# Shaping a minibinder for a Bradyrhizobium DUF4325 protein

The target is a DUF4325 domain-containing protein from Bradyrhizobium, possibly just one domain of it. The site combines a helical surface with nearby loops, and the starting binder is a helical protein of 66 residues.

Target sequence: MTTVIDIGRDFSRTPGGRLISDGPFSGQLFRDRTLAPALKDAVARGEKVTVVLDGPRGYLSSFLEEAFGGLVRFRVFDQKQLSGALEIVARDPFYEPYKRLALRYISEAKPSAIAAG

Starting binder: DEEAEKLEYILRFLYRFLYHQGSDEQLEEYYRLAEAGDYEALFKYLMSVLKELDPDLYEAVMEMMR

Predicted complex (target, then binder):
């Protein structure tokens, strides 16, 4: 693994809601500024991105759905690319519900008929 | 004991969720139940709050307990 995104260290200890318009440290912001660019580089190199969920006080489900489900919904990547390039880590069992939910959002996401912008 | 350890982690998760996302009234009810020592009622209450405020996260926690 060559790239690690530690959300608590590298993004926020208090992740916010779904969209940038909802407030700071949104799932949209994390996806667009941090997660998607790192994944694009990793996919191009045949490498992986590890996202560590530990650190923050917690996550809203809307944050997780926008950040992770949104990769598929907006056709940034498909599930096969993500299974090869993305690893989501919860080291402390406290974060396991968030990992489970993020993975569910990826697996259940459907590409939007109208591609986001 | 693995079962007891898992429940302890879930209770800590539920409390932290309530503390940051719940109303003052919901948090006060938690403290009342905790002070009374009725931990079965406390757990049920915390799960009901999670279900009300974040149904998706509620389902994820339910799956962990299965």

All structures and binding outcomes here are computed predictions, not measurements. Each round alters the working design, the best binder so far.

## Round 1

Binder Gln21 grazes target Leu60. Binder Asp56 forms a salt bridge with target Arg104 and contacts Leu101 and Tyr105, while binder Leu57 rests on target Pro97, Tyr98 and Leu101. Does changing glutamine 21 to asparagine, aspartate 56 to threonine and leucine 57 to alanine reduce binding?

Result: Yes, predicted binding falls, and the set is dropped. The variant cannot be placed reliably, and no single substitution can be blamed.

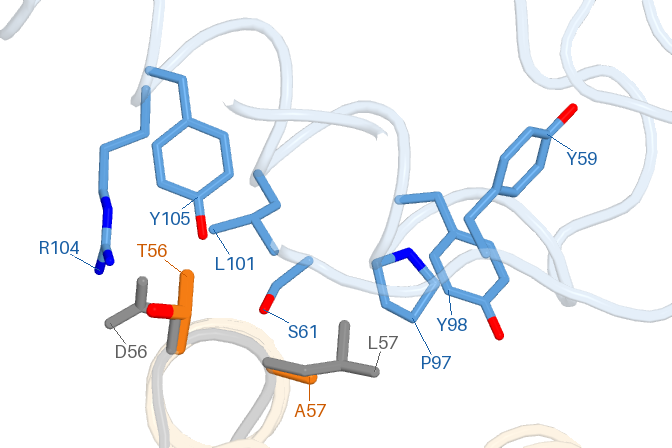
Aspartate 56 to threonine and leucine 57 to alanine, overlaid on the earlier pose (old side chains gray, new orange), near target Tyr98, Leu101 and Arg104 (blue). In every panel, a dashed line is a polar contact in that particular model; only those that persist from model to model count as bonds in the text.

## Round 2

Binder Gln26 has no lasting target contact. Is glutamine 26 to arginine positive, negative or null for affinity?

Result: Negative, by prediction, so glutamine stays. The binding geometry becomes uncertain, and the contacts do not explain why.

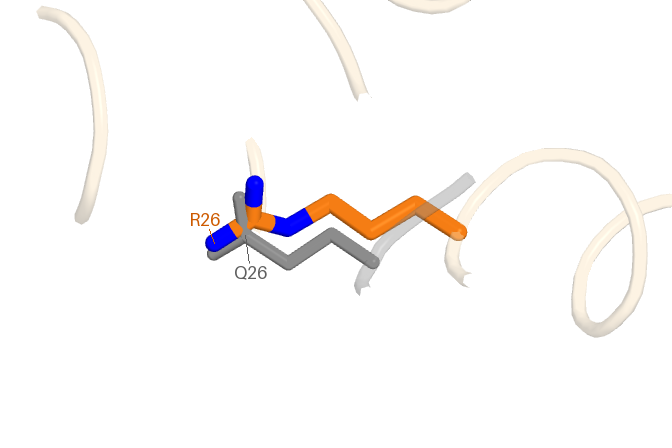
Glutamine 26 to arginine, with no target residue nearby.

## Round 3

Binder Glu63 brushes target Arg100 and Arg104. Which binds more strongly, the glutamate 63 to phenylalanine variant or the working design?

Result: Neither; they are predicted to be about equivalent, and glutamate stays. The ring settles on target Arg100 as binder Met64 leaves it, perhaps an even trade, and binder Glu59 pairs with target Arg104.

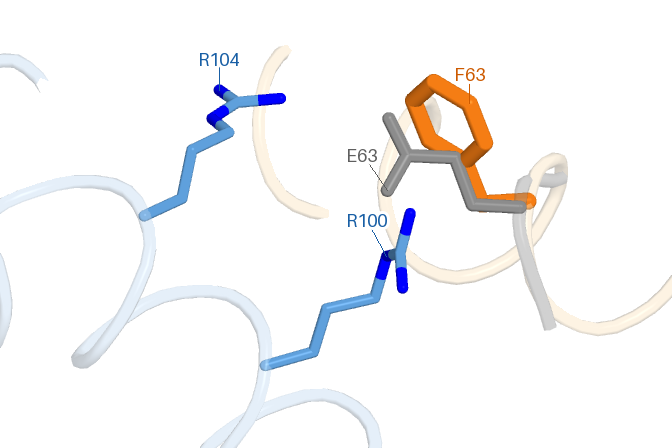
Glutamate 63 to phenylalanine, beside target Arg100 and Arg104.

## Round 4

Binder Phe17 and Glu28 lack stable target contacts, while Asp56 engages target Leu101, Arg104 and Tyr105. Which way does binding move with phenylalanine 17 to tyrosine, glutamate 28 to alanine and aspartate 56 to proline?

Result: Upward: predicted binding improves greatly, and all three carry forward. The new tyrosine skims target Phe94 and Tyr98, the proline rests on target Ser61, and the alanine stays clear. Binder Tyr9 gains a hydrogen bond to the backbone of target Pro93, and binder Arg16 leaves target Arg57 for a salt bridge with Asp92. Proline may steady the start of the binder's fourth helix, but the credit belongs to the set.

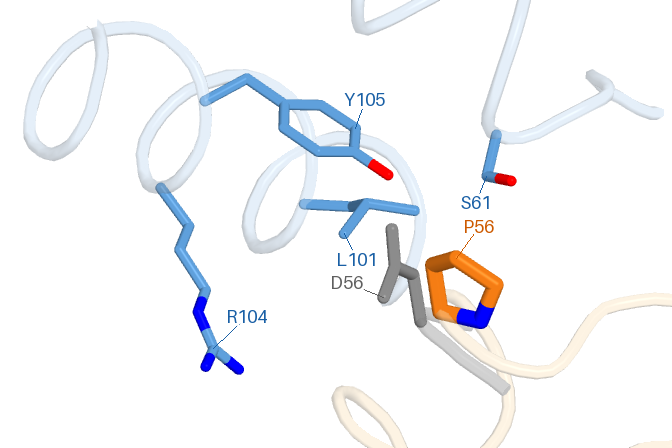
Aspartate 56 to proline, near target Ser61, Leu101, Arg104 and Tyr105.

## Round 5

Binder Phe13 nestles against target Phe94, Pro97 and Tyr98. How does phenylalanine 13 to methionine alter the interaction?

Result: The modelled interaction is greatly diminished, so phenylalanine stays. No dependable pose emerges; a flexible chain probably fits these target rings less well than a flat aromatic one.

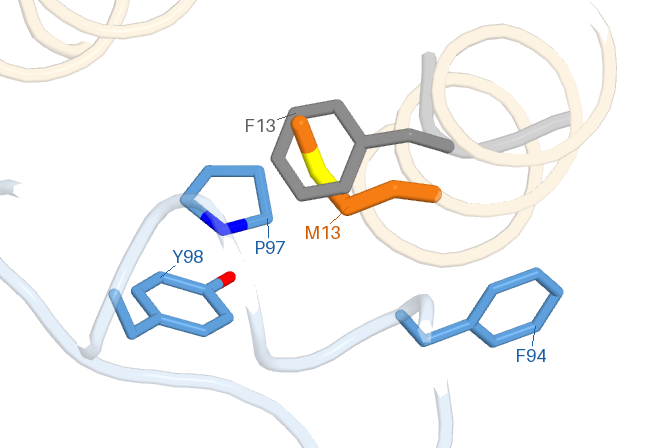
Phenylalanine 13 to methionine, among target Phe94, Pro97 and Tyr98.

## Round 6

Binder Tyr17 lightly touches target Phe94 and Tyr98. Does tyrosine 17 to methionine reduce binding?

Result: Yes, predicted binding falls sharply, and tyrosine stays. Methionine makes no lasting contact, and binder Arg16 loses its bridge to target Asp92. The ring may help organize its neighbours.

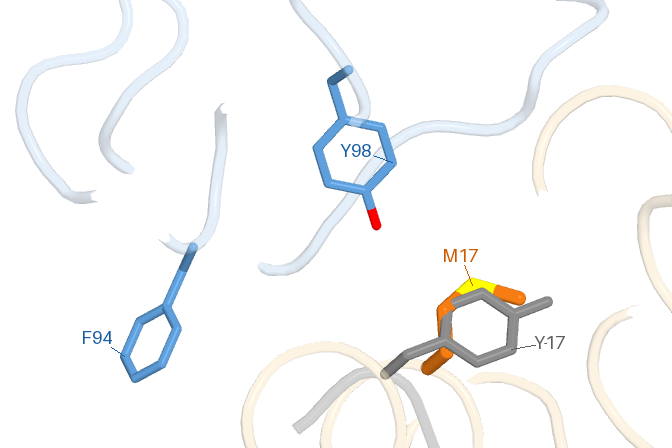
Tyrosine 17 to methionine, near target Phe94 and Tyr98.

## Round 7

Binder His20 leans on target Arg57, binder Pro56 on target Ser61, and binder Leu57 on target Pro97, Tyr98 and Leu101. How do histidine 20 to serine, proline 56 to valine and leucine 57 to serine together rate for affinity?

Result: Strongly negative, by prediction, and none is kept. The pose is uncertain. Small, polar serines plausibly sacrifice packing, though the three effects cannot be separated.

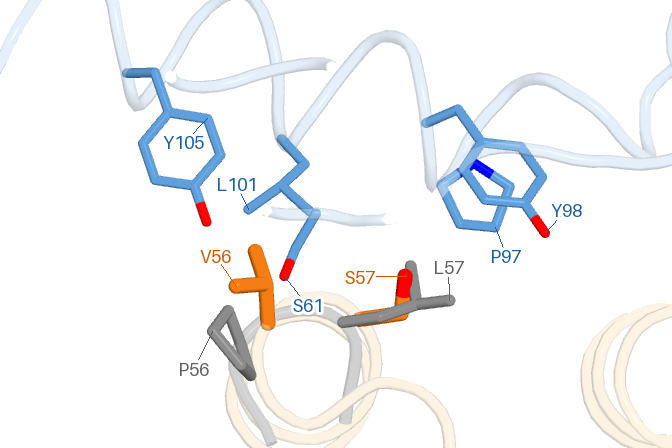
Leucine 57 to serine and proline 56 to valine, overlaid on the earlier pose near target Ser61, Pro97, Tyr98 and Leu101.

## Round 8

Binder Gln21 now grazes target Arg57. Which binds more strongly, the glutamine 21 to methionine variant or the working design?

Result: The variant is predicted to be stronger and becomes the working design. Methionine brushes target Tyr59 and Leu60, whose hydrophobic surfaces probably suit it better than a polar amide.

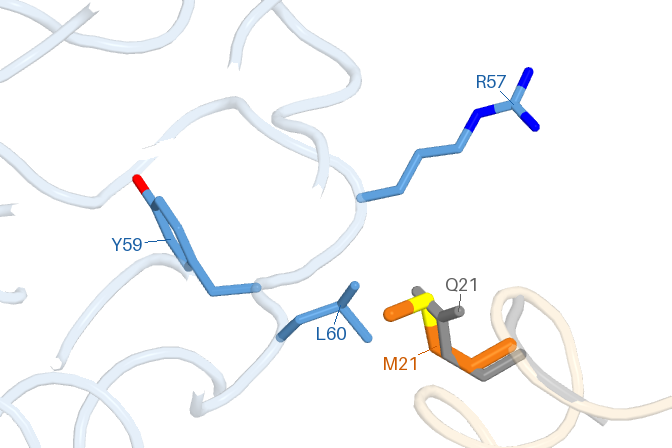
Glutamine 21 to methionine, near target Arg57, Tyr59 and Leu60.

## Round 9

Binder Arg16 contacts target Asp92 and Phe94, binder Asp54 hydrogen-bonds to target Ser61, and binder Ala60 skims the target helix. Where does binding go with arginine 16 to glutamine, aspartate 54 to threonine and alanine 60 to valine?

Result: Downward: predicted binding deteriorates greatly, and the set is dropped. Glutamine keeps target Phe94 but loses the salt bridge, and threonine loses the hydrogen bonds. These losses seem to outweigh valine's packing against target Pro97, Rg100's side chain and Leu101, and a new bridge from binder Arg12 to target Asp92.

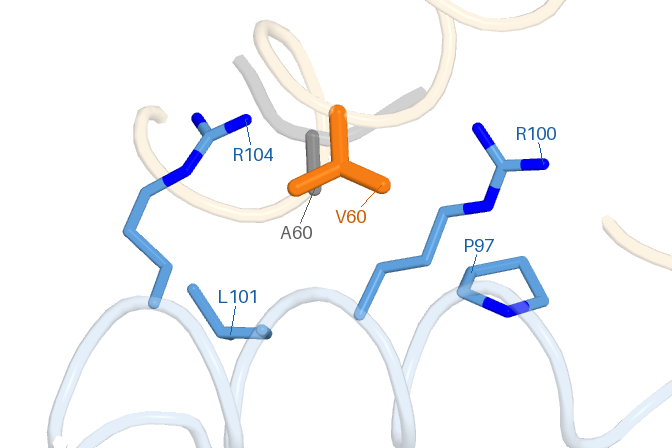
Alanine 60 to valine, facing target Pro97, Arg100, Leu101 and Arg104.

## Round 10

Binder Tyr39, in the third helix, lies off the interface. What does tyrosine 39 to arginine do to the interaction?

Result: It leaves the predicted interaction essentially unaltered, and tyrosine stays. Arginine finds no target partner either.

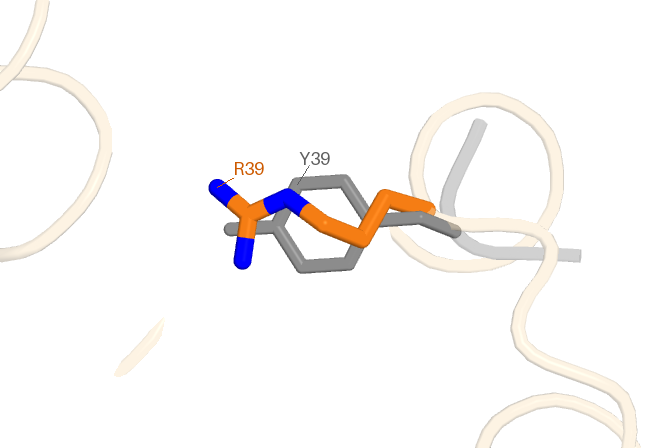
Tyrosine 39 to arginine, with no target residue nearby.

## Round 11

Binder Leu57 sits against target Pro97, Tyr98 and Leu101. Does leucine 57 to phenylalanine reduce binding?

Result: Yes, computed binding drops steeply, so leucine stays. The ring touches the same residues, but binder Phe13 loses target Tyr98, which suggests crowding.

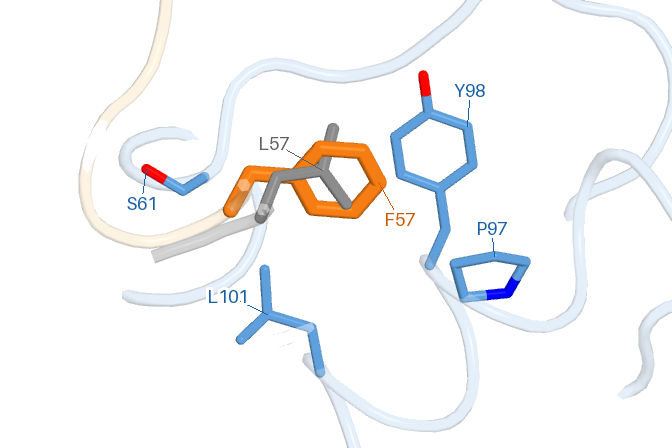
Leucine 57 to phenylalanine, near target Ser61, Pro97, Tyr98 and Leu101.

## Round 12

Binder Pro56 rests on target Ser61. Is proline 56 to glycine positive, negative or null for affinity?

Result: Negative, as modelled, and proline stays. Glycine only grazes target Ser61, Leu101 and Tyr105, although binder Ala60 now settles against target Leu101. Proline's ring probably supplies useful packing and rigidity.

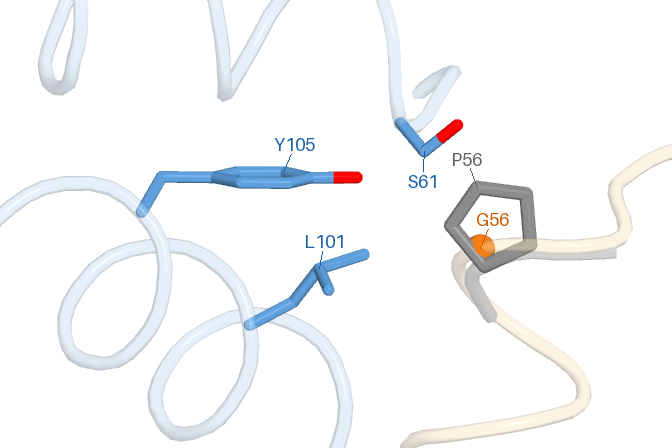
Proline 56 to glycine, near target Ser61, Leu101 and Tyr105.

## Round 13

Binder Ala60 only just reaches target Pro97, Arg100, Leu101 and Arg104. Which binds more strongly, the alanine 60 to leucine variant or the working design?

Result: The variant appears stronger in the prediction and carries forward. Leucine presses against target Pro97, Arg100 and Leu101, likely filling space alanine leaves open, while binder Leu57 gives up target Pro97.

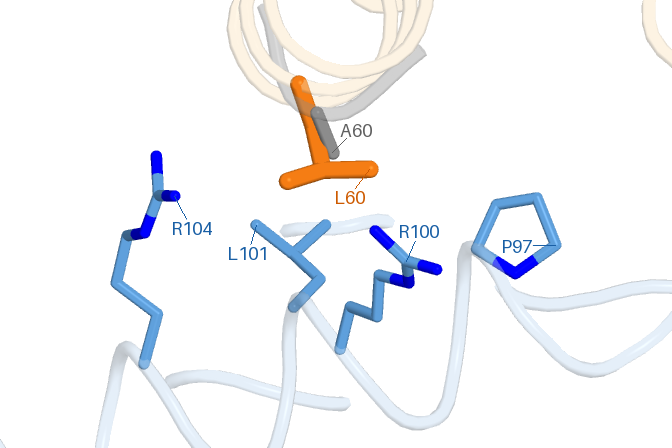
Alanine 60 to leucine, facing target Pro97, Arg100, Leu101 and Arg104.

## Round 14

Binder Leu60 now covers target Pro97, Arg100 and Leu101. Which way does leucine 60 to methionine move binding?

Result: No clear change is predicted, so leucine stays. Methionine keeps those contacts and adds target Arg104; either side chain seems long enough.

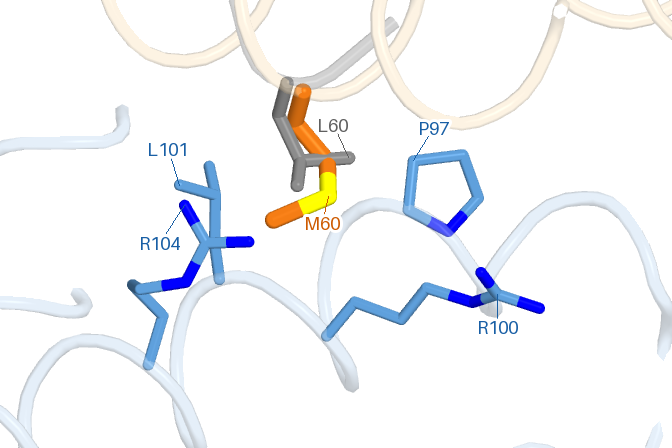
Leucine 60 to methionine, facing target Pro97, Arg100, Leu101 and Arg104.

## Round 15

Binder Phe13 still meets target Phe94, Pro97 and Tyr98. With binder Met21 and Leu60 in place, how does phenylalanine 13 to methionine alter the interaction?

Result: The predicted interaction is again greatly diminished, and phenylalanine stays. Methionine reaches target Phe94 and Pro97 but misses Tyr98. As in round 11, losing that contact accompanies a large drop, suggesting that it matters.

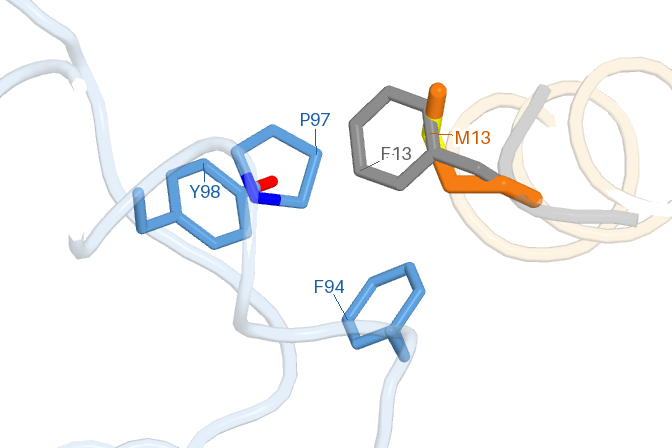
Phenylalanine 13 to methionine, beside target Phe94, Pro97 and Tyr98.

## Round 16

Binder Glu3 has no regular partner on the target. Does glutamate 3 to glutamine reduce binding?

Result: No, predicted binding holds, though glutamate stays. Glutamine is equally unengaged, so this charge probably matters little.

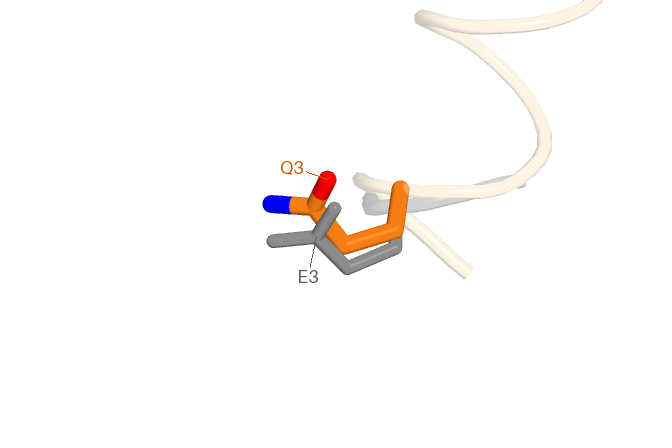
Glutamate 3 to glutamine, with no target residue nearby.

## Round 17

Binder Ile10, Leu11 and Glu52 make no consistent target contact. How do isoleucine 10 to valine, leucine 11 to tyrosine and glutamate 52 to serine rate for affinity?

Result: Most likely null, by prediction, and none is kept. The replacements also remain off the interface.

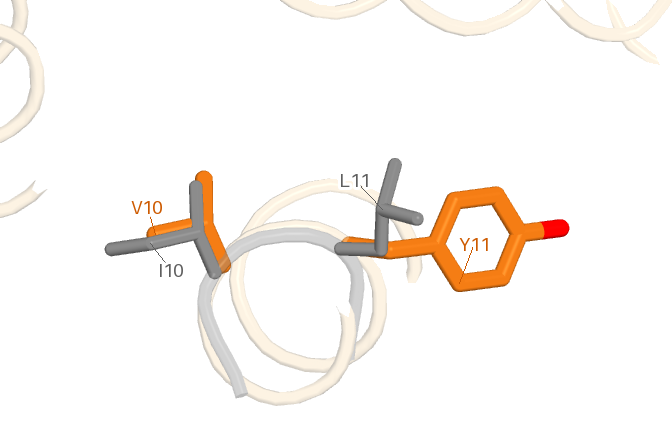
Isoleucine 10 to valine and leucine 11 to tyrosine, with no target residue nearby.

## What this target wants

The best design comes from round 13 and carries Tyr17, Met21, Ala28, Pro56 and Leu60. It is predicted to bind far better than the start, with a confidently modelled interface.

Final binder: DEEAEKLEYILRFLYRYLYHMGSDEQLAEYYRLAEAGDYEALFKYLMSVLKELDPPLYELVMEMMR

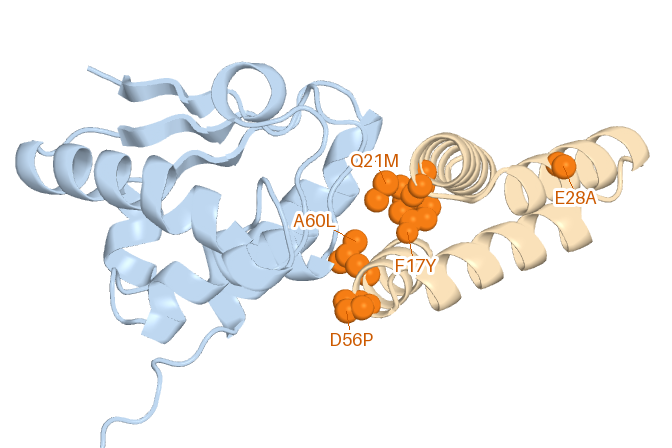
The final complex, with the target pale blue, the binder pale orange and the changed side chains as orange spheres.

The predictions favor a closely fitted hydrophobic centre over target Phe94, Pro97, Tyr98 and Leu101. On the binder, that means aromatic rings at 13 and 17, leucine at 57, and leucine or methionine at 60. They also favor binder Met21 against target Leu60 and a rigid binder Pro56 against target Ser61.

Around this centre, the favored design pairs binder Arg16 with target Asp92 and binder Asp54 with target Ser61, although neither is tested alone. The predictions argue against methionine at binder positions 13 or 17, glycine at 56 and phenylalanine at 57, and less directly against shrinking 57. Substitutions confined to positions off the interface bring no predicted gain, and arginine at 26 brings a loss.